# Tuning an antibody Fv against diphthamide biosynthesis protein 3

The target is diphthamide biosynthesis protein 3 from Microsporidia: MKTFIPTYNDYFEKMEDNKPTEDDEIYYTEVDIKDFVYDDTTQTFTYPCPCGDNFEFFLEDMLNYEETARCPSCSLVVRVIYGDEDIDQYSKYLS

The starting Fv, numbered sequentially along each chain, is: VH: QVQLVQSGAEVKKPGASVKVSCKAFGYTFTDHAMHWVRQAPGQGLEWVGWIDDGFNLIRYAQKFQGRVTMTRDTSISTAYMELSRLRSDDTAVYYCARNLKGSGSSAMDYWGQGTMVTVSS VL: DIQMTQSPSSVSASVGDRVTIACQASQSVHSYLNWYQQRPGKAPQLLIYKASTLQSGVPSRFSGSGSGTDFTLTINSLQPEDFATYYCQQYYRWDYTFGGGTKLEIK

Folding the sequences together gives this model.
């Protein structure tokens, strides 16, 4: 078990003279897959973004072991927490 | 009426720097990120980077990392792109473009008129 | 980077024709794809975002379809103002990338 630490507060407090690091992924937070809303018609998990849009994580991404969900409207990224039991549960929707 | 008005054409020598401005009208400047995109003569479009005012985040395309700086002055609703150590293959039209807000897309809905930057010896 | 390949690179067509333009991504971009129109000497204009959503003010003769790696822009009943260059663009992963463009010319 590893905790992801960087938060949006860390980003929010950065000023213009201290340019953010563009090469490393900075996670707004970590979100358990169970806290996402799943829509089977689009096969997409969503979670609210502070910008007013949603982070999107696709079922295909989970089954390919992807770890991040991006907001399509802004620069924020979350780490998605899930395990083998989640993969097993949702692989049924592919049939 | 949304409008982006860019600074005028520039002619530079190799090794110099250029700073292009983009003044925004007709919307709340800080509600939308700003993209920069360039187009060499007769060529396609190339994304240079993005400044996201809402979260004070900047991302530069890897090709320009270390040579480009994007800034803003919110008091005058103006975005800037500075490109240093210019080479002849930096000759292009440089566009600013506003990011579409809140529609599930990072689309560029309004574009400036473009700024021609010519780099020649 | 995700490479975007457009085909054809150019097409000749007549007013009233139906034209399709293809865009292929080197890996899945899901529906994170935009289409732009650029008339000669002008800045690009947004036509379609999120693969299939028409931007406000864009005529209904334009439509977009596809997801994953294969996308299509369709123009039904071409008008004189549609002769331009068309670009697809993905925004799924940094850095954002454009296709090489498809020039639509009058026949």
């Amino acid at each position: 078990m590893k905790t992801f630490i960087p938060t949006y507060n860390d980003y929010f407090e950065k000023m213009e003279d201290n340019k953010p690091t563009e090469d490393d992924e900075i996670y707004y937070t970590e979100v358990d897959i169970k806290d996402f809303v799943y829509d089977d018609t689009t096969q997409t998990f969503t979670y609210p973004c502070p910008c007013g849009d949603n982070f999107e994580f696709f079922l295909e991404d989970m089954l390919n072991y992807e770890e991040t969900a991006r907001c399509p409207s802004c620069s924020l990224v979350v780490r998605v927490i899930y395990g083998d039991e989640d993969i097993d549960q949702y692989s049924k929707y592919l049939s | 009426q949304v409008q982006l008005v860019q600074s005028g054409a520039e002619v530079k020598k190799p090794g110099a720097s250029v700073k292009v401005s983009c003044k925004a009208f007709g919307y709340t400047f800080t509600d939308h990120a700003m993209h920069w995109v360039r187009q060499a003569p007769g060529q396609g479009l190339e994304w240079v980077g993005w400044i996201d005012d809402g979260f004070n985040l900047i991302r530069y395309a890897q090709k320009f990392q270390g040579r480009v700086t994007m800034t803003r002055d919110t008091s005058i609703s103006t975005a800037y792109m500075e490109l240093s150590r210019l080479r002849s293959d930096d000759t292009a039209v440089y566009y600013c473009a506003r990011n579409l807000k809140g529609s599930g897309s990072s689309a560029m809905d309004y574009w400036g008129q473009g700024t021609m930057v010519t780099v020649s010896s | 980077d995700i490479q975007m390949t457009q085909s054809p690179s150019s097409v000749s067509a007549s007013v009233g024709d139906r034209v399709t333009i293809a865009c292929q991504a080197s890996q899945s971009v899901h529906s994170y794809l935009n289409w732009y129109q650029q008339r000669p000497g002008k800045a690009p204009q947004l036509l379609i975002y999120k693969a299939s959503t028409l931007q406000s003010g864009v005529p209904s003769r334009f439509s977009g379809s596809g997801s994953g790696t294969d996308f299509t822009l369709t123009i039904n009943s071409l008008q004189p103002e549609d002769f331009a260059t068309y670009y697809c663009q993905q925004y799924y992963r940094w850095d954002y990338t454009f296709g090489g463009g498809t020039k639509l010319e009058i026949k």

All structures and binding changes here are computed predictions, not laboratory measurements.

## The heavy-chain loops and CDR-L3

The first mutant, H:G54A, adds a methyl group to a CDR-H2 glycine with no stable target contact (H: and L: mark the binder's heavy and light chains; target residues have no prefix). Its predicted engagement with the target remains about steady. The pose shifts, but the alanine finds no lasting partner, and the starting design remains the running best.

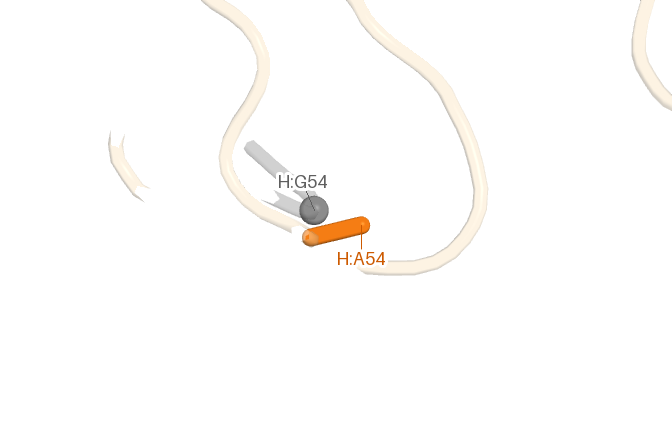
H:G54A, with the old side chain gray and the new one orange; target residues, blue elsewhere, are too distant to draw. Here and below, any dashes link polar atoms that lie close in one sampled model; the discussion ignores those that don't recur across predictions.

In H:G54F/H:N56G/H:S103P/H:S106L, the only firm contacts among the replaced residues are hydrogen bonds from H:Ser106 to the Pro72 backbone. The mutant shows essentially unchanged predicted binding and is not kept. H:Phe54 rests against Cys51 and Cys74, and H:Arg59 gains a salt bridge to Glu25, but the bonds to Pro72 disappear. Gains and losses may cancel.

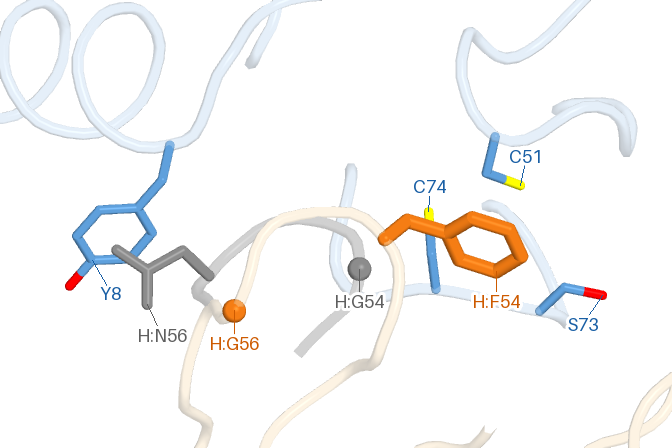
H:N56G/H:G54F near Tyr8, Cys51, Ser73 and Cys74, with the old binder overlaid on the new pose.

H:S105A/L:D95S replaces a serine whose backbone bonds to Ser73 and an aspartate with no steady partner. The pair strengthens modelled binding and becomes the running best. Neither new residue makes a firm contact, but in the shifted pose L:Arg93 bonds to Thr68 and L:Trp94 lies against Ser75. The benefit seems indirect and cannot be assigned to either mutation.

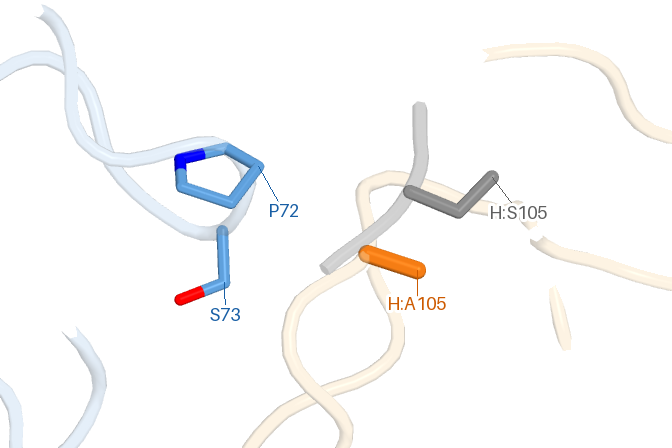
H:S105A beside Pro72 and Ser73.

Next comes H:G54A/H:G102I/L:Y92T/L:R93D. The glycines make little contact, whereas L:Tyr92 touches Phe58 and bonds to Asp61, and L:Arg93 pairs with Glu66 and bonds to Thr68. After these mutations, predicted affinity is higher, and all four are carried forward. H:Ala54 now meets Cys51, while the other new residues only graze the target. New hydrogen bonds link H:Arg59 to the Ser75 backbone, H:Ser103 to Asp53 and L:Ser28 to Glu60. Since H:G54A alone was neutral earlier, the gain plausibly reflects a reseating of the whole Fv.

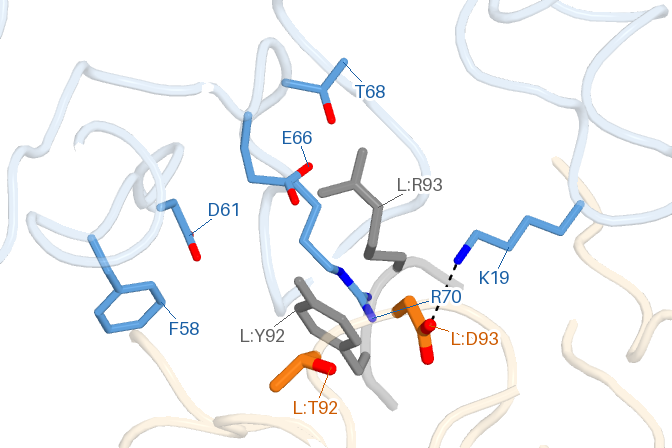
L:R93D/L:Y92T near Phe58, Asp61, Glu66, Thr68 and Arg70.

## CDR-H3 and the light-chain contacts

H:S106A/L:W94T removes a hydroxyl bonded to the Pro72 backbone and an indole resting on Arg70, Ser75 and Val77. Against the running best, the predicted outcome is a large loss. H:Ala106 bonds to Pro72 through its backbone, and L:Thr94 reaches Asp24 and Arg70, but the H:Arg59 salt bridge to Glu25 breaks. Threonine covers less surface than tryptophan, though either mutation could be responsible.

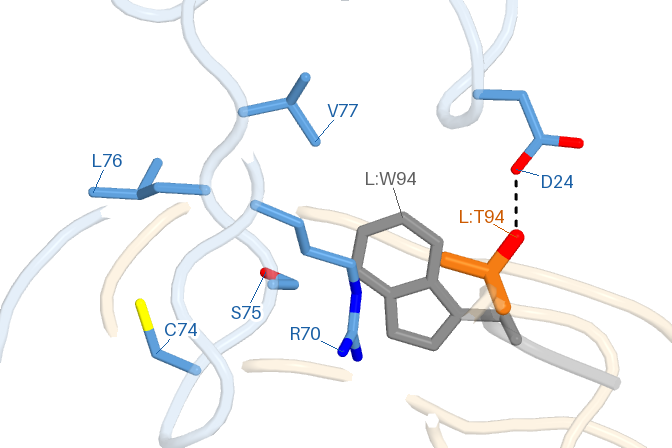
L:W94T among Asp24, Arg70, Ser75 and Val77.

In CDR-L1, L:S28K/L:H30V replaces a serine bonded to Glu60 and a histidine that contacts Phe58 and Glu60 and bonds to Asp61. The computed consequence is greatly weakened binding. No reliable pose emerges, so the new contacts are unknown. Valine cannot reproduce the histidine's hydrogen bond, and a positive charge near these acidic residues apparently does not compensate.

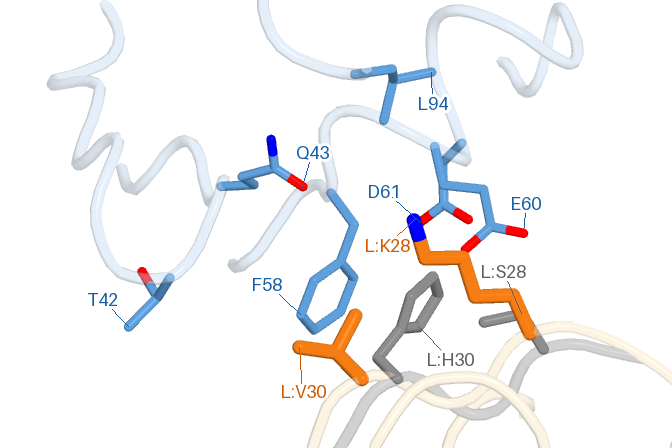
L:H30V/L:S28K overlaid on the earlier pose, near Phe58, Glu60 and Asp61.

H:S106A alone deletes the hydroxyl that bonds to the Pro72 backbone. Engagement with the target is predicted to fade sharply. Alanine only brushes Pro72, and distant contacts go too, including those of L:Ser28 and L:His30 with Glu60. The serine may help hold this pose, although leucine was tolerated amid other mutations in the starting design.

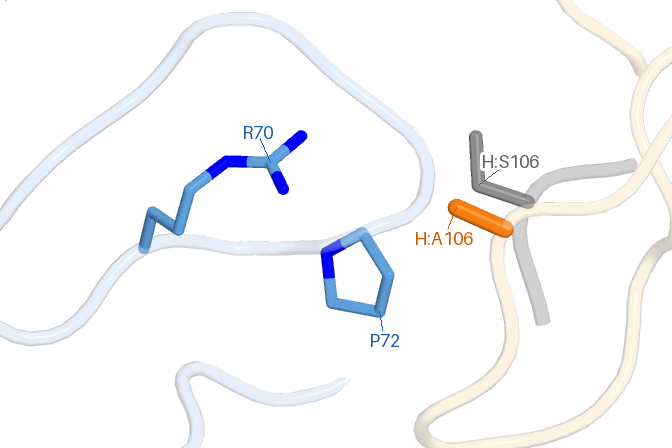
H:S106A beside Arg70 and Pro72.

L:S28I/L:Y91F/L:D93E/L:Y96Q alters the serine bonded to Glu60 and the residues around Arg70, which bonds to L:Tyr96 and the L:Tyr91 backbone. The mutant shows much reduced binding in the prediction. It cannot be placed with confidence, but disturbed polar contacts at Glu60 and Arg70 are a plausible cause.

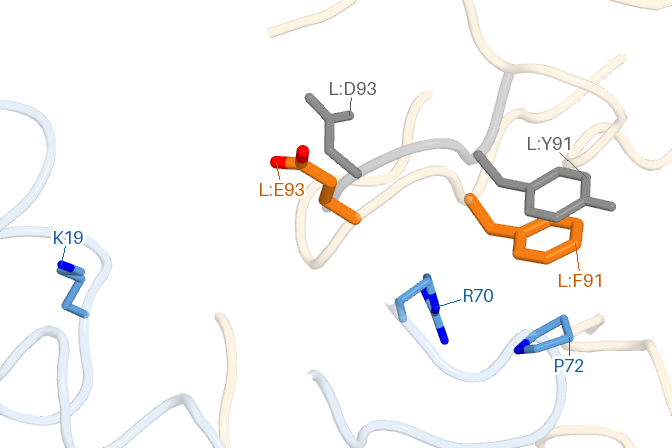
L:Y91F/L:D93E with Lys19, Arg70 and Pro72.

H:S103V puts a nonpolar side chain where serine hydrogen-bonds to Asp53. This CDR-H3 mutation weakens predicted binding. Valine sits against Asp53 without bonding, and the shifted pose loses CDR-L1 hydrogen bonds to Glu60 and Asp61. The carboxylate probably prefers a hydroxyl neighbor to a hydrocarbon.

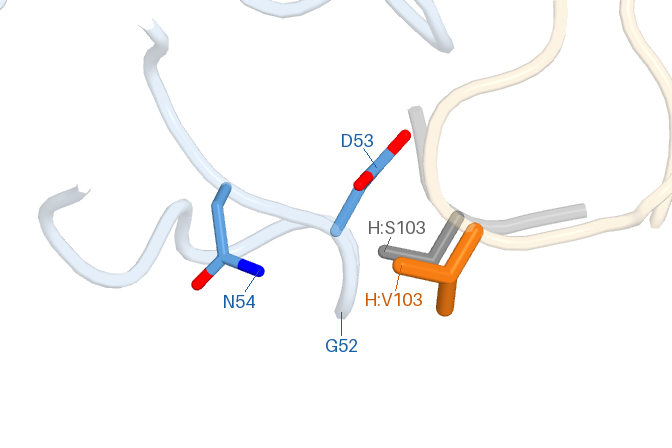
H:S103V beside Gly52, Asp53 and Asn54.

H:N56I/H:G104V changes an asparagine without a stable contact and a glycine whose backbone bonds to Asp53. After the pair, modelled affinity is far lower. H:Ile56 finds no partner, H:Val104 merely skims Ser73, and both H:Ser103 and H:Val104 lack the earlier bonds to Asp53. Valine may disfavor a loop shape that glycine allows, but its effect is not isolated.

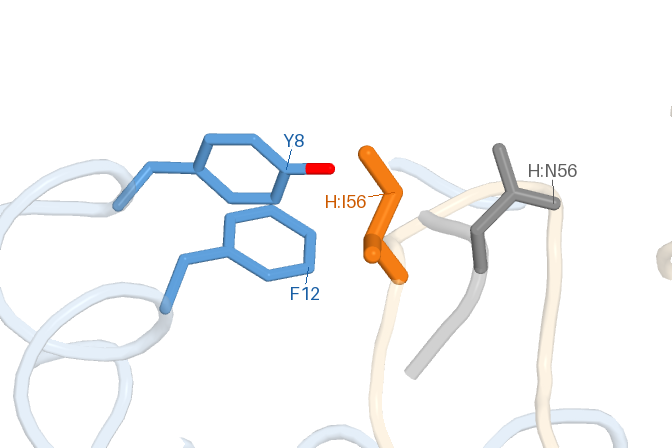
H:N56I with Tyr8 and Phe12.

H:S103R/H:A105E/H:S106I/L:Y32H enlarges three CDR-H3 residues, including the serines bonded to Asp53 and Pro72, and replaces a tyrosine that bonds to Glu56 and leans on Phe58. Relative to the running best, the computed result is a heavy loss. No dependable pose is found; crowding around CDR-H3 is one possible explanation.

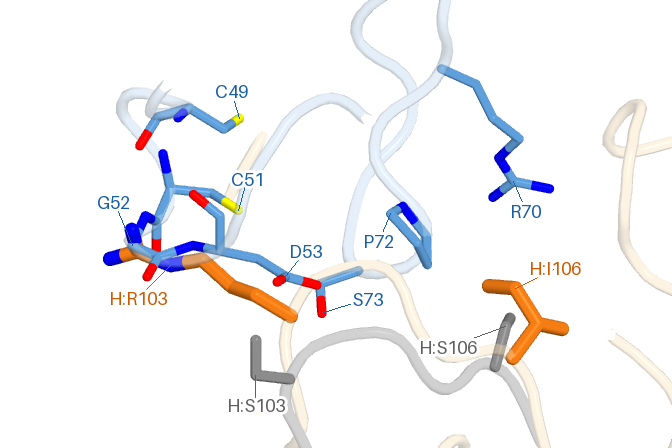
H:S103R/H:S106I overlaid on the earlier pose, near Asp53, Arg70, Pro72 and Ser73.

L:Y32L/L:Y96W exchanges the tyrosine at Glu56 and Phe58 and the tyrosine bonded to Arg70. The expected consequence is much weaker binding, and the running best stands. The pose is uncertain, but both phenolic hydroxyls are gone, suggesting that hydrophobic bulk is insufficient at one or both sites.

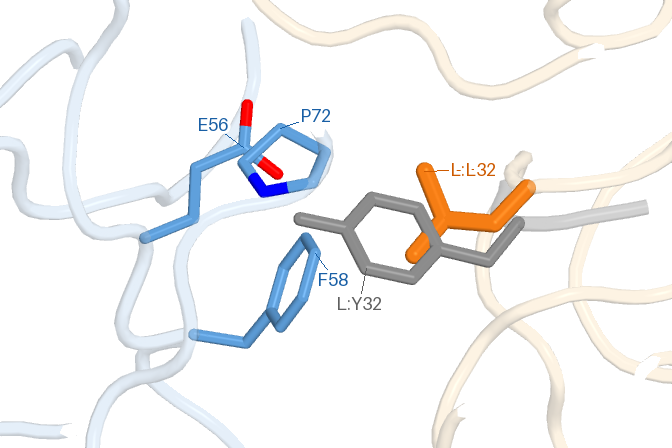
L:Y32L with Glu56, Phe58 and Pro72.

## CDR-H2 and the surface around Ser75

H:L57I moves the branch point of a side chain that touches Tyr8, Phe12, Met15 and Ser75. Predicted engagement intensifies, and this mutant becomes the running best. Isoleucine fits against Tyr11, Phe12 and Ser75, and its backbone gains a hydrogen bond to Ser75. Branching nearer the backbone may favor that bonding geometry while preserving hydrophobic contact with the target helix.

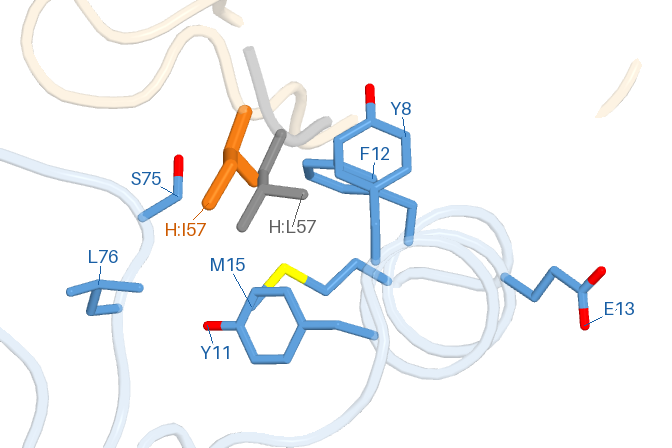
H:L57I among Tyr8, Tyr11, Phe12, Met15 and Ser75.

H:R59W replaces the arginine that forms a salt bridge with Glu25 and bonds to the Ser75 backbone. The mutant shows sharply reduced modelled binding. Tryptophan settles against Tyr8 and Ile26, while neighboring binder residues lose packing with Cys51, Ser73 and Cys74. The new nonpolar contacts apparently cannot replace the arginine's charge and hydrogen bonding.

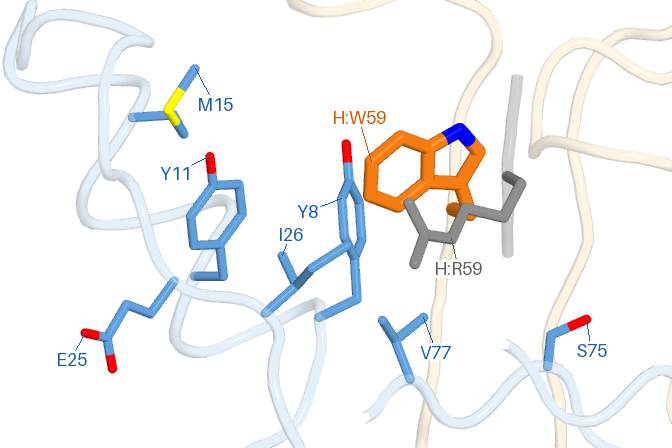
H:R59W near Tyr8, Glu25, Ile26 and Ser75.

H:F55I removes a ring nestled against Pro50, Cys51, Cys74 and Leu76. This aromatic-to-aliphatic swap greatly weakens predicted binding. Isoleucine only grazes Phe12, H:Ala54 leaves Cys51, and H:Ile57 loses its backbone bond to Ser75. The patch probably needs the reach and flat face of the ring.

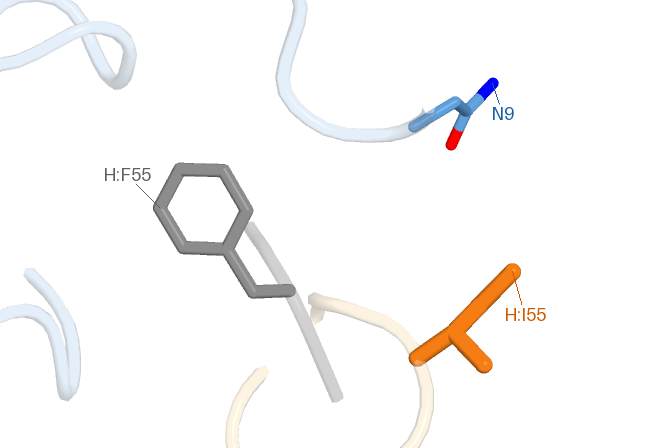
H:F55I near Asn9, with the old binder overlaid on the new pose.

H:W50G/H:D52T/H:S103N/H:S106M spans two loops. H:Trp50 and H:Asp52 both contact Cys74 and bond to Ser75, H:Ser103 bonds to Asp53, and H:Ser106 by now only brushes Arg70 and Pro72. After these mutations, computed affinity is far lower. There is no trustworthy pose to inspect, though dismantling the contacts around Ser75 is a likely contributor.

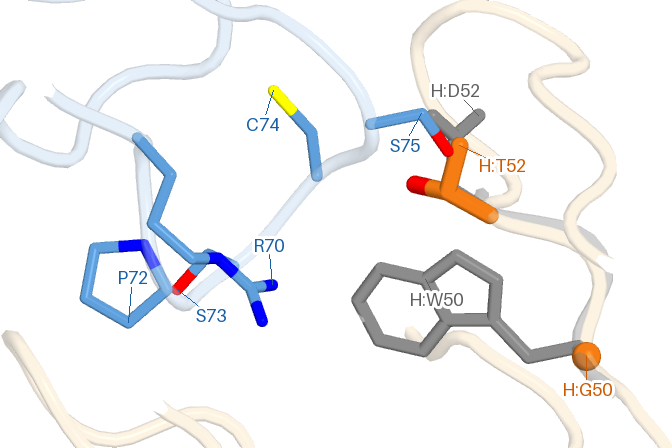
H:W50G/H:D52T overlaid on the earlier pose, near Ser73, Cys74 and Ser75.

H:D53T/L:D93S neutralizes two binder aspartates that lightly touch Ser73 and Arg70, respectively. Compared with the running best, the predicted outcome is a large loss. H:Thr53 has no steady partner and L:Ser93 still skims Arg70, while the pose shifts and CDR-H2 loses contacts with Pro50, Cys51 and Cys74. The mutated residues' own contacts do not explain the result.

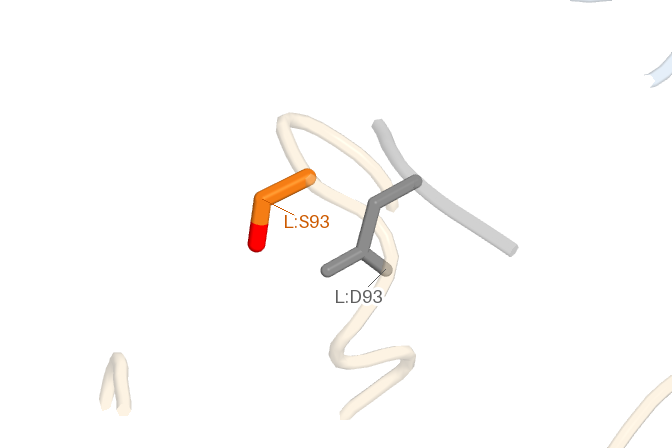
L:D93S, with no target residue near enough to draw.

## The assembled interface

The best design overall carries H:G54A/H:L57I/H:G102I/H:S105A/L:Y92T/L:R93D/L:D95S. It is predicted to bind far better than the start, with moderate confidence in the modelled interface.

Its sequence is: VH: QVQLVQSGAEVKKPGASVKVSCKAFGYTFTDHAMHWVRQAPGQGLEWVGWIDDAFNIIRYAQKFQGRVTMTRDTSISTAYMELSRLRSDDTAVYYCARNLKISGASAMDYWGQGTMVTVSS VL: DIQMTQSPSSVSASVGDRVTIACQASQSVHSYLNWYQQRPGKAPQLLIYKASTLQSGVPSRFSGSGSGTDFTLTINSLQPEDFATYYCQQYTDWSYTFGGGTKLEIK

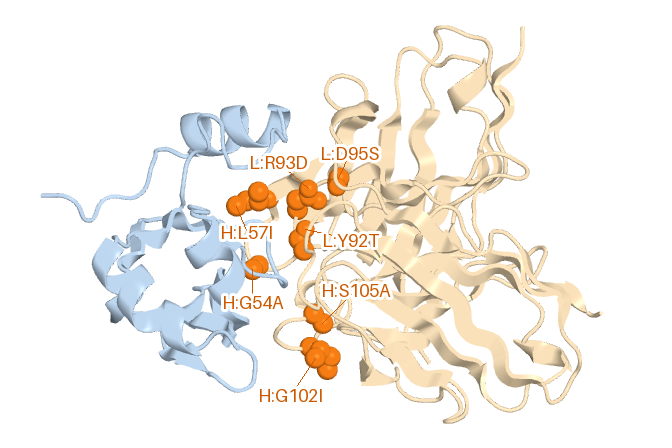
The final complex, with the target pale blue, the binder pale orange and side chains that differ from the start as orange spheres.

The predictions favor a CDR-H2 that combines close packing with hydrogen bonds to Ser75. That means an aromatic H:Phe55 on the Pro50, Cys51, Cys74 and Leu76 patch, a β-branched H:Ile57 against Tyr11 and Phe12, and a positive H:Arg59 facing Glu25, each supported by a single mutation. H:Trp50 and H:Asp52 complete the Ser75 network, though they were changed only in combination.

In CDR-H3, the favored residues at the contact points are small: H:Ser103 and probably H:Gly104 at Asp53, and H:Ser106 near Pro72, despite its slight final contact. The light-chain evidence comes from combined mutations. It points to hydrogen-bond donors at L:Ser28, L:His30 and L:Tyr32 facing acidic Glu56, Glu60 and Asp61, with aromatic L:Trp94 and L:Tyr96 around Arg70.

The predictions disfavor trading these polar contacts for hydrophobic bulk, shrinking the aromatic anchors, or assuming that a residue with little direct contact is free to change.